Biochemist: The target is a DUF4031 domain-containing protein from Actinomycetota: MIYVDSPVWPAHGRLWAHLVSDTSLAELHIFAELLGAPRRGFDRDHYDIPSERVPVAIWLGAQATTSRHIARMLRAAGLRRPKHLTTPRPDLPVFLG

The starting design is a 79-residue minibinder: SEEDKAILLIMMRVFRSVEKRVIEYGGPSEAKEKLEEFKSYFRENGDDVDSVFKKFKKLVRELLRDYDIWEEIIFALLQ

A model of the two together, with the target as the first chain:
């Protein structure tokens, strides 16, 4: 299942939410591709998506949830790092399909 | 393959969500026709997962464009 939380993280003059999968990173990447979220927005176990994208993600079938629930899911899933080493992105992700 | 299974699973899940949204919240009659065209394509070509997924990506982008959400998001990101 794909989940998205409330967009409460301020960055680059916008608010951001987390997009995660409770199943696999493969599921997450496939959903992000359909959403048009660029791979540069991926950070270890989630995508950062802007507040404007949250309704689109829900429209495509992501389930709205809390940041606490997402944090709990990521810990419980034991998403192994560093399966893919990623550098934090200082810039705003590009959302182009 | 496992990648193919993941693609099919997510595609079917997203399709059902989009279909429900178009029916419940309304949409242009073209959206319903595009959904039915995809169903026919998938029935005839479902063993070619790459082609089906490519077709599905195009469908999703067309639907998002029709709702004018995609352009707003793109403009916001380019600021």
């Amino acid at each position: 299942m794909i989940y998205v939380d409330s967009p409460v993280w301020p960055a680059h003059g916008r608010l951001w939410a987390h997009l995660v999968s409770d199943t696999s990173l493969a599921e997450l990447h496939i959903f992000a591709e359909l959403l048009g979220a660029p791979r540069r927005g991926f950070d270890r176990d989630h995508y950062d998506i802007p507040s404007e994208r949250v309704p689109v993600a829900i429209w495509l079938g992501a389930q709205a949830t809390t940041s606490r629930h997402i944090a709990r899911m990521l810990r419980a899933a034991g998403l192994r790092r560093p399966k893919h080493l990623t550098t934090p992105r200082p810039d705003l992700p590009v959302f182009l399909g | 393959s496992e990648e193919d299974k993941a693609i099919l699973l997510i595609m079917m899940r997203v399709f059902r969500s989009v279909e429900k949204r178009v029916i419940e919240y309304g949409g242009p009659s073209e959206a319903k026709e595009k959904l039915e065209e995809f169903k026919s394509y998938f029935r005839e070509n479902g063993d070619d997962v790459d082609s089906v997924f490519k077709k599905f990506k195009k469908l999703v982008r067309e639907l998002l464009r029709d709702y004018d959400i995609w352009e707003e998001i793109i403009f916001a990101l380019l600021q």

How does it sit?

Structural biologist: Every structure and binding outcome here is computed, not measured. The binder's helices 1, 3 and 4 cover two helical stretches of the target. Binder Ile7, Ile10, Val14, Phe53 and Phe56 pack around target Ile30, Phe31 and Leu34, while binder Val18, Arg21, Leu63 and Leu64 surround target Trp59. Salt bridges join binder Arg13 to target Glu27 and binder Lys57 to target Glu33. This design is our initial reference, and any step that improves on the reference replaces it.

Biochemist: Is the variant with Ile10Leu, Arg21Val and Leu63Asn worse at binding than the reference?

Structural biologist: Yes, it is predicted to be far worse, with no reliable placement on the target. Ile10 packed against target Glu27, Ile30 and Phe31. Arg21 hydrogen-bonded to the backbone of target Ile58 and, like Leu63, touched target Trp59. Disturbing both patches may be too much, but no single mutation can be blamed.

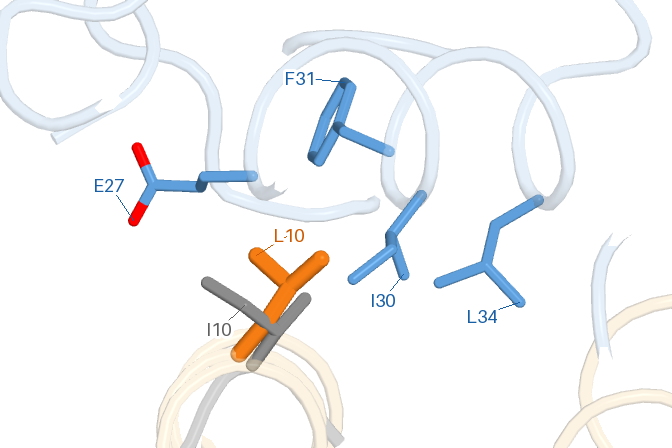
Ile10Leu beside target Glu27, Ile30, Phe31 and Leu34, with the old side chain gray, the new one orange and target residues blue. The close-ups each come from a single predicted structure, whose polar contacts are dashed; some don't hold up in repeat predictions, and the text doesn't count them.

Biochemist: Would swapping the reference for Leu63Ala improve our hit?

Structural biologist: No, it's a predicted setback. Alanine in helix 3 loses leucine's contact with target Trp59, and the binder shifts. Binder Glu71 and Phe75 now reach target Pro55, and binder Ile74 reaches target Trp59, apparently without replacing leucine's nonpolar packing.

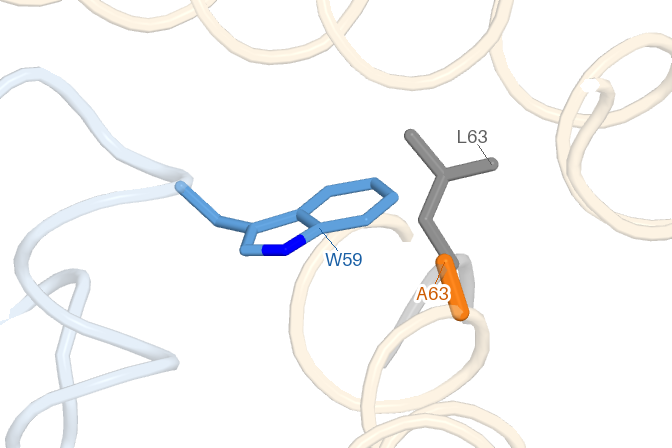
Leu63Ala beside target Trp59.

Biochemist: Evaluate Ile7Phe, Ser17Asp and Arg21Asn together: better, worse or equivalent?

Structural biologist: A worse binder, by prediction. Phe7 still touches target Ile30. Ser17 hydrogen-bonded to the backbone of target Trp59 and Gly61, whereas Asp17 merely rests against that glycine. Asn21 bonds to the target backbone at Trp59 instead of Ile58. The binder shifts, its Trp70 gaining target Trp59 and its Ile10 losing target Phe31. The causes can't be separated.

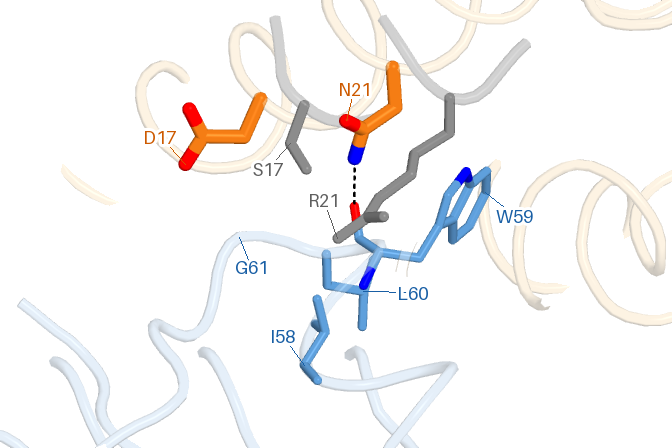
Ser17Asp and Arg21Asn near target Ile58, Trp59, Leu60 and Gly61.

Biochemist: Is combining Val18Leu, Ile73Glu and Leu77Ala neutral for binding?

Structural biologist: Yes, neutral in the model. Leu18 preserves valine's packing on target Trp59. In helix 4, Glu73 gives up isoleucine's contact with target Val56, and position 77 has no lasting contact before or after. That suggests Ile73 contributes little here.

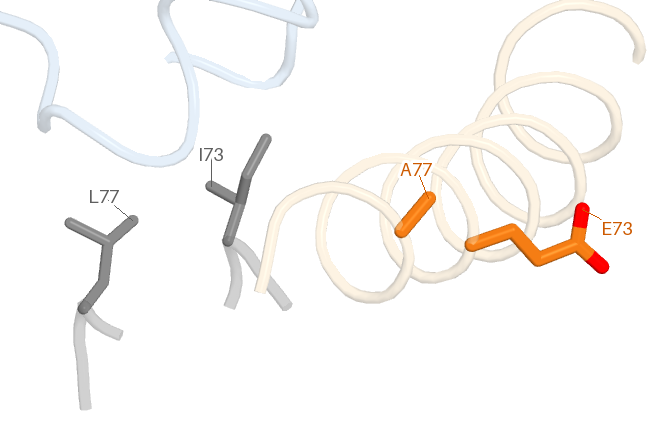
Ile73Glu and Leu77Ala, with the old binder superimposed on the new pose and no target residue close enough to draw.

Biochemist: Tell me plainly whether Ser17Gln helps or harms binding.

Structural biologist: It is predicted to help, and becomes the reference. In helix 1, serine's backbone hydrogen bonds give way to glutamine packing against target Leu60 and Gly61, while binder Ile10 loses target Phe31. The longer, uncharged side chain may cover this helix end better.

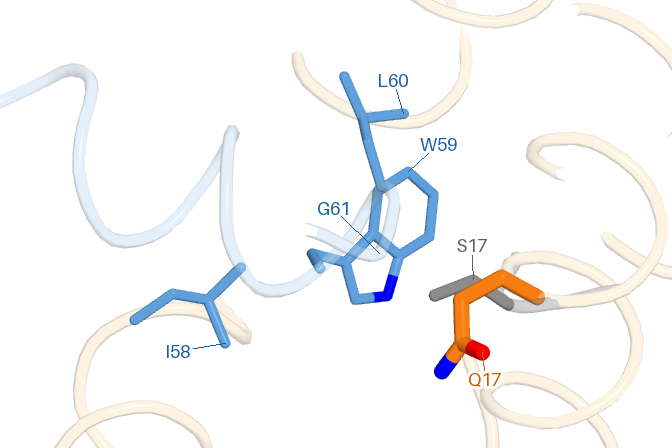
Ser17Gln near target Ile58, Trp59, Leu60 and Gly61.

Biochemist: How would you characterise the impact of Ile7Thr on the bound state?

Structural biologist: Its computed stability is essentially unaltered. Isoleucine packed on target Ile30, and the smaller, more polar threonine only grazes it, so close packing here seems dispensable.

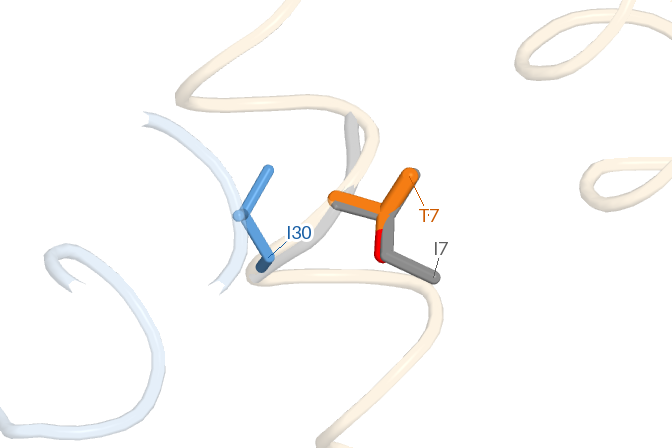
Ile7Thr beside target Ile30, with the old binder superimposed on the new pose.

Biochemist: Does Ile10Val bind worse than the reference?

Structural biologist: No, the predictions are comparable. Valine, also beta-branched but a carbon smaller, keeps target Glu27 and Ile30 and recovers target Phe31. That brings no clear gain, so Ile10 stays.

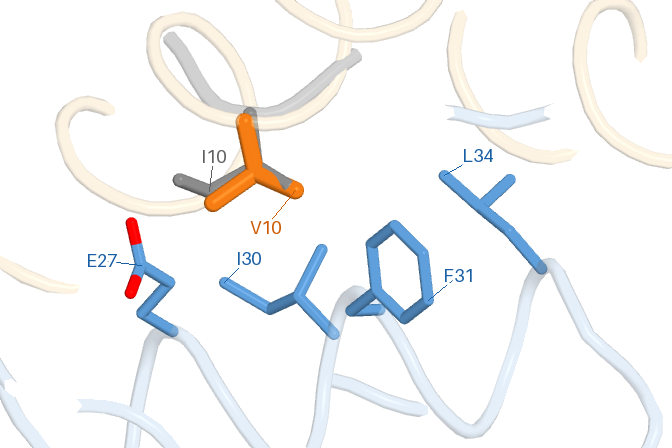
Ile10Val beside target Glu27, Ile30, Phe31 and Leu34.

Biochemist: Would adopting Phe53His, Lys57Arg and Ile73Thr improve our hit?

Structural biologist: No, the model shows a setback. In helix 3, Phe53 lay across target Ile30, Glu33 and Leu34, while the more polar histidine just brushes that glutamate. Arg57 keeps the salt bridge to target Glu33, and position 73 now lacks steady contact with either side chain. Lost phenylalanine packing is the likeliest cause, though it isn't isolated.

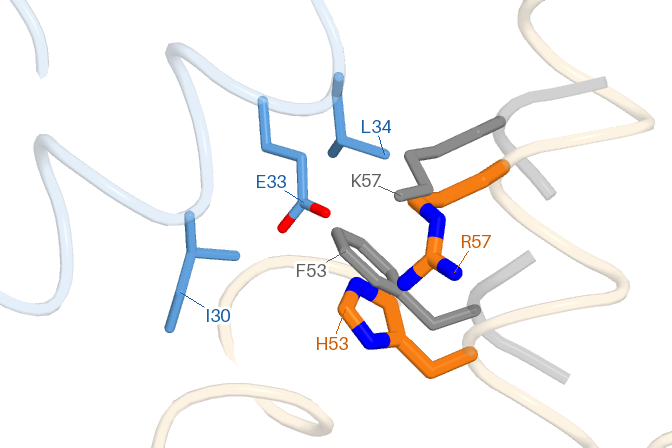
Phe53His and Lys57Arg near target Ile30, Glu33 and Leu34.

Biochemist: How do Ile10Thr, Arg21Ala and Leu77Trp rate together?

Structural biologist: Equivalent in predicted binding. Thr10 keeps target Ile30 and trades target Glu27 for Phe31. Ala21 still touches target Trp59 but loses arginine's hydrogen bonds to the target backbone at Ile58 and Trp59. Trp77 reaches target Ile58, which leucine did not. Either gains offset losses, or those bonds matter little.

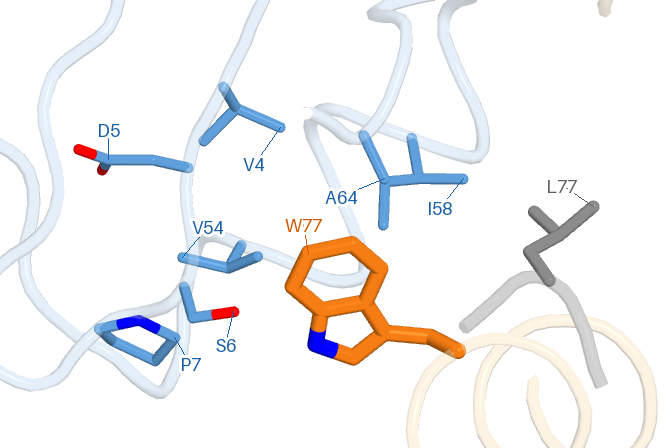
Leu77Trp near target Pro7, Val54, Ile58 and Ala64, among others.

Biochemist: Is Leu77Phe on its own a neutral change?

Structural biologist: Yes, it is computed to be neutral. This aromatic side chain also extends from helix 4 to target Ile58, so adding that contact is evidently not enough.

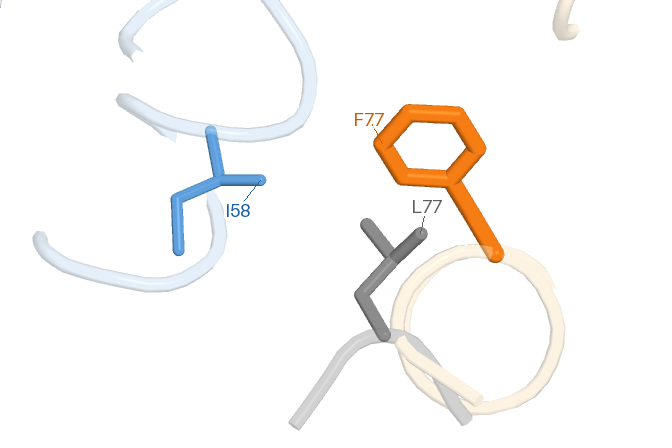
Leu77Phe beside target Ile58, with the old binder superimposed on the new pose.

Biochemist: Does Ile69Met help or harm?

Structural biologist: Neither, really, according to the prediction. Both side chains are nonpolar, and neither makes sustained contact with the target from this spot in helix 4.

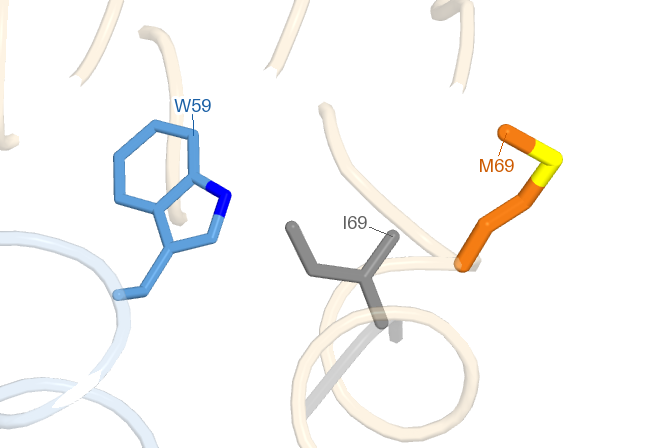
Ile69Met near target Trp59.

Biochemist: What does Phe56Ala do to the bound state?

Structural biologist: It is predicted to be severely destabilised, leaving no dependable binding position. Phe56 in helix 3 packed against target Leu34, and alanine removes the whole ring. That ring may also brace the binder's own helices, which could account for so large an effect.

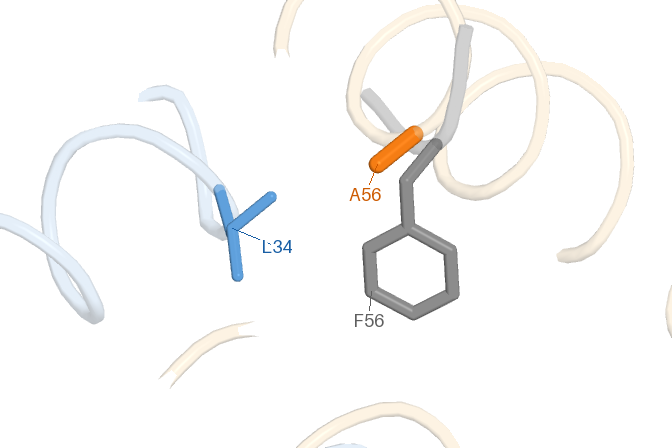
Phe56Ala beside target Leu34.

Biochemist: Is Ala6Val a poorer binder than the reference?

Structural biologist: No, they're comparable in the model. Alanine, early in helix 1, only skimmed target Ile30, while valine packs against it and target Ala26. Extra nonpolar contact at this edge seems to add little.

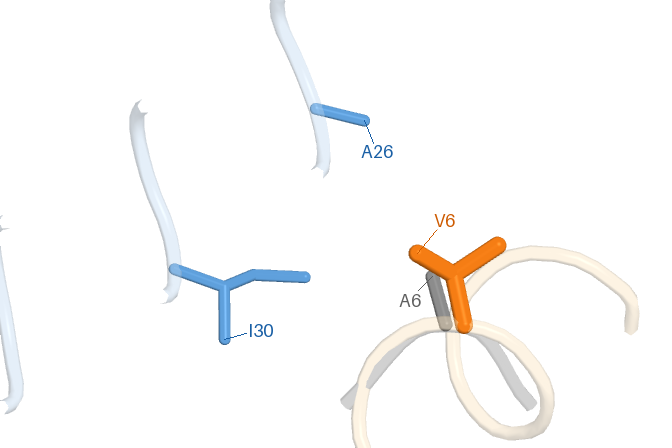
Ala6Val beside target Ala26 and Ile30.

Biochemist: Would switching to Ile10Val, Ser40Val and Tyr67Arg improve our hit?

Structural biologist: Yes, a predicted improvement, and all three enter the reference. Val10 again adds target Phe31, and binder Ile73 gains target Trp59. Positions 40, in helix 2, and 67, in helix 4, have no steady target contact before or after. Since Ile10Val alone was neutral, the other mutations may act indirectly or in combination with it, but the contacts don't settle how.

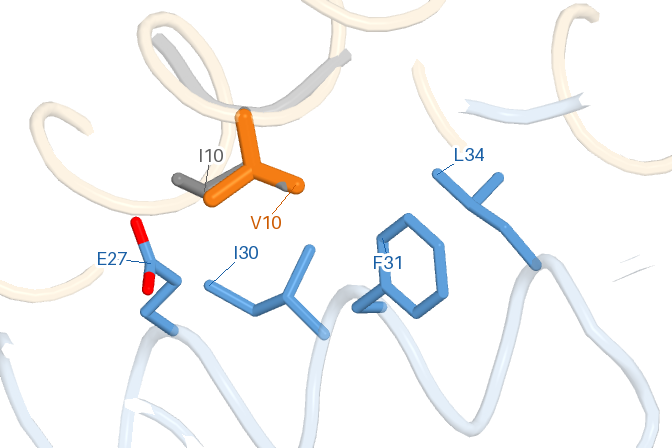
Ile10Val, from the combined variant, beside target Glu27, Ile30, Phe31 and Leu34.

Biochemist: Evaluate Ile7Phe by itself: better, worse or equivalent?

Structural biologist: A far worse binder, as modelled. Phenylalanine packs on target Ile30 just as isoleucine did, so the contacts don't explain it. Threonine was tolerated and both variants carrying Phe7 fell behind, which suggests little room for a bulky ring.

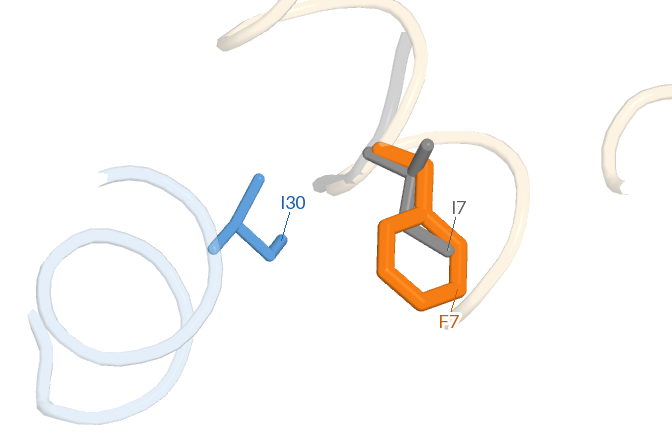
Ile7Phe beside target Ile30.

Biochemist: Is the set Phe53Leu, Arg61Ser and Leu77Gln neutral?

Structural biologist: No, it is expected to be detrimental. Leu53 loses target Ile30 and only skims target Glu33 and Leu34. Position 61 has no lasting contact either way. In this reference Leu77 touches target Ile58 and Trp59, and glutamine keeps only the isoleucine. The loss at 53 echoes the histidine variant, suggesting that nonpolar character alone is insufficient, though the other mutations may contribute.

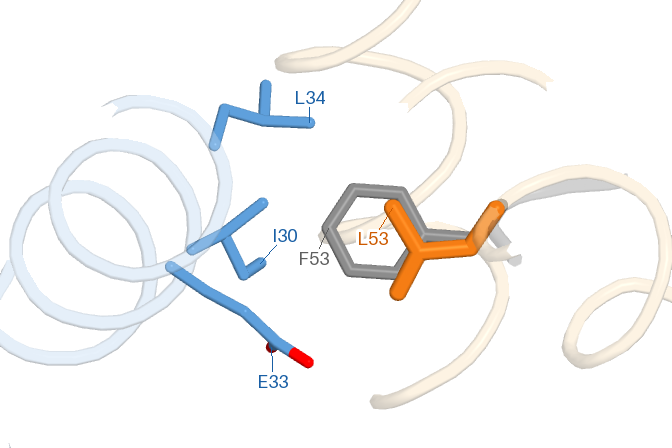
Phe53Leu near target Ile30, Glu33 and Leu34.

Biochemist: Which design comes out best overall?

Structural biologist: The one carrying Ile10Val, Ser17Gln, Ser40Val and Tyr67Arg. It has a confidently modelled interface and is predicted to bind better than the start: SEEDKAILLVMMRVFRQVEKRVIEYGGPSEAKEKLEEFKVYFRENGDDVDSVFKKFKKLVRELLRDRDIWEEIIFALLQ

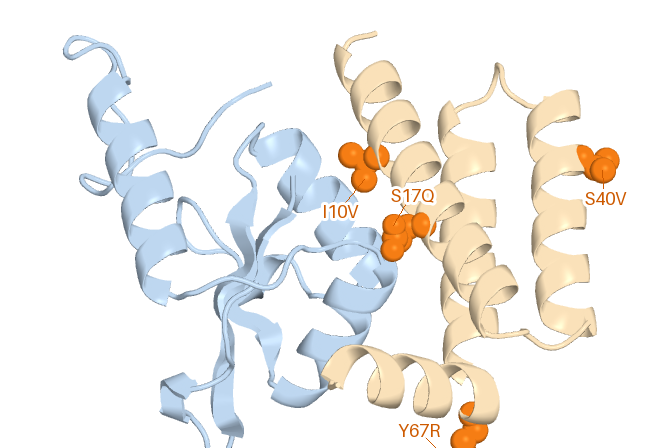
The final complex, with the target pale blue, the binder pale orange and side chains that differ from the start as orange spheres.

Biochemist: So what does this target want from a binder?

Structural biologist: The predictions favor nonpolar coverage of two patches. Around target Ile30, Phe31 and Leu34, they favor phenylalanine at binder 56 and probably 53, with compact side chains at 7 and 10. Around target Trp59, they favor leucine at binder 63 and an aliphatic residue at 18, with glutamine at 17 against target Leu60 and Gly61. Binder Val14, Leu64 and the Arg13 salt bridge persist but are untested, and either lysine or arginine at 57 pairs with target Glu33.

The predictions argue against a bulky ring at binder 7, alanine at 56 or 63, and probably smaller replacements at 53. Added contacts at 6 or 77 bring no clear predicted benefit, so preserving the central packing appears to matter more than extending the edges.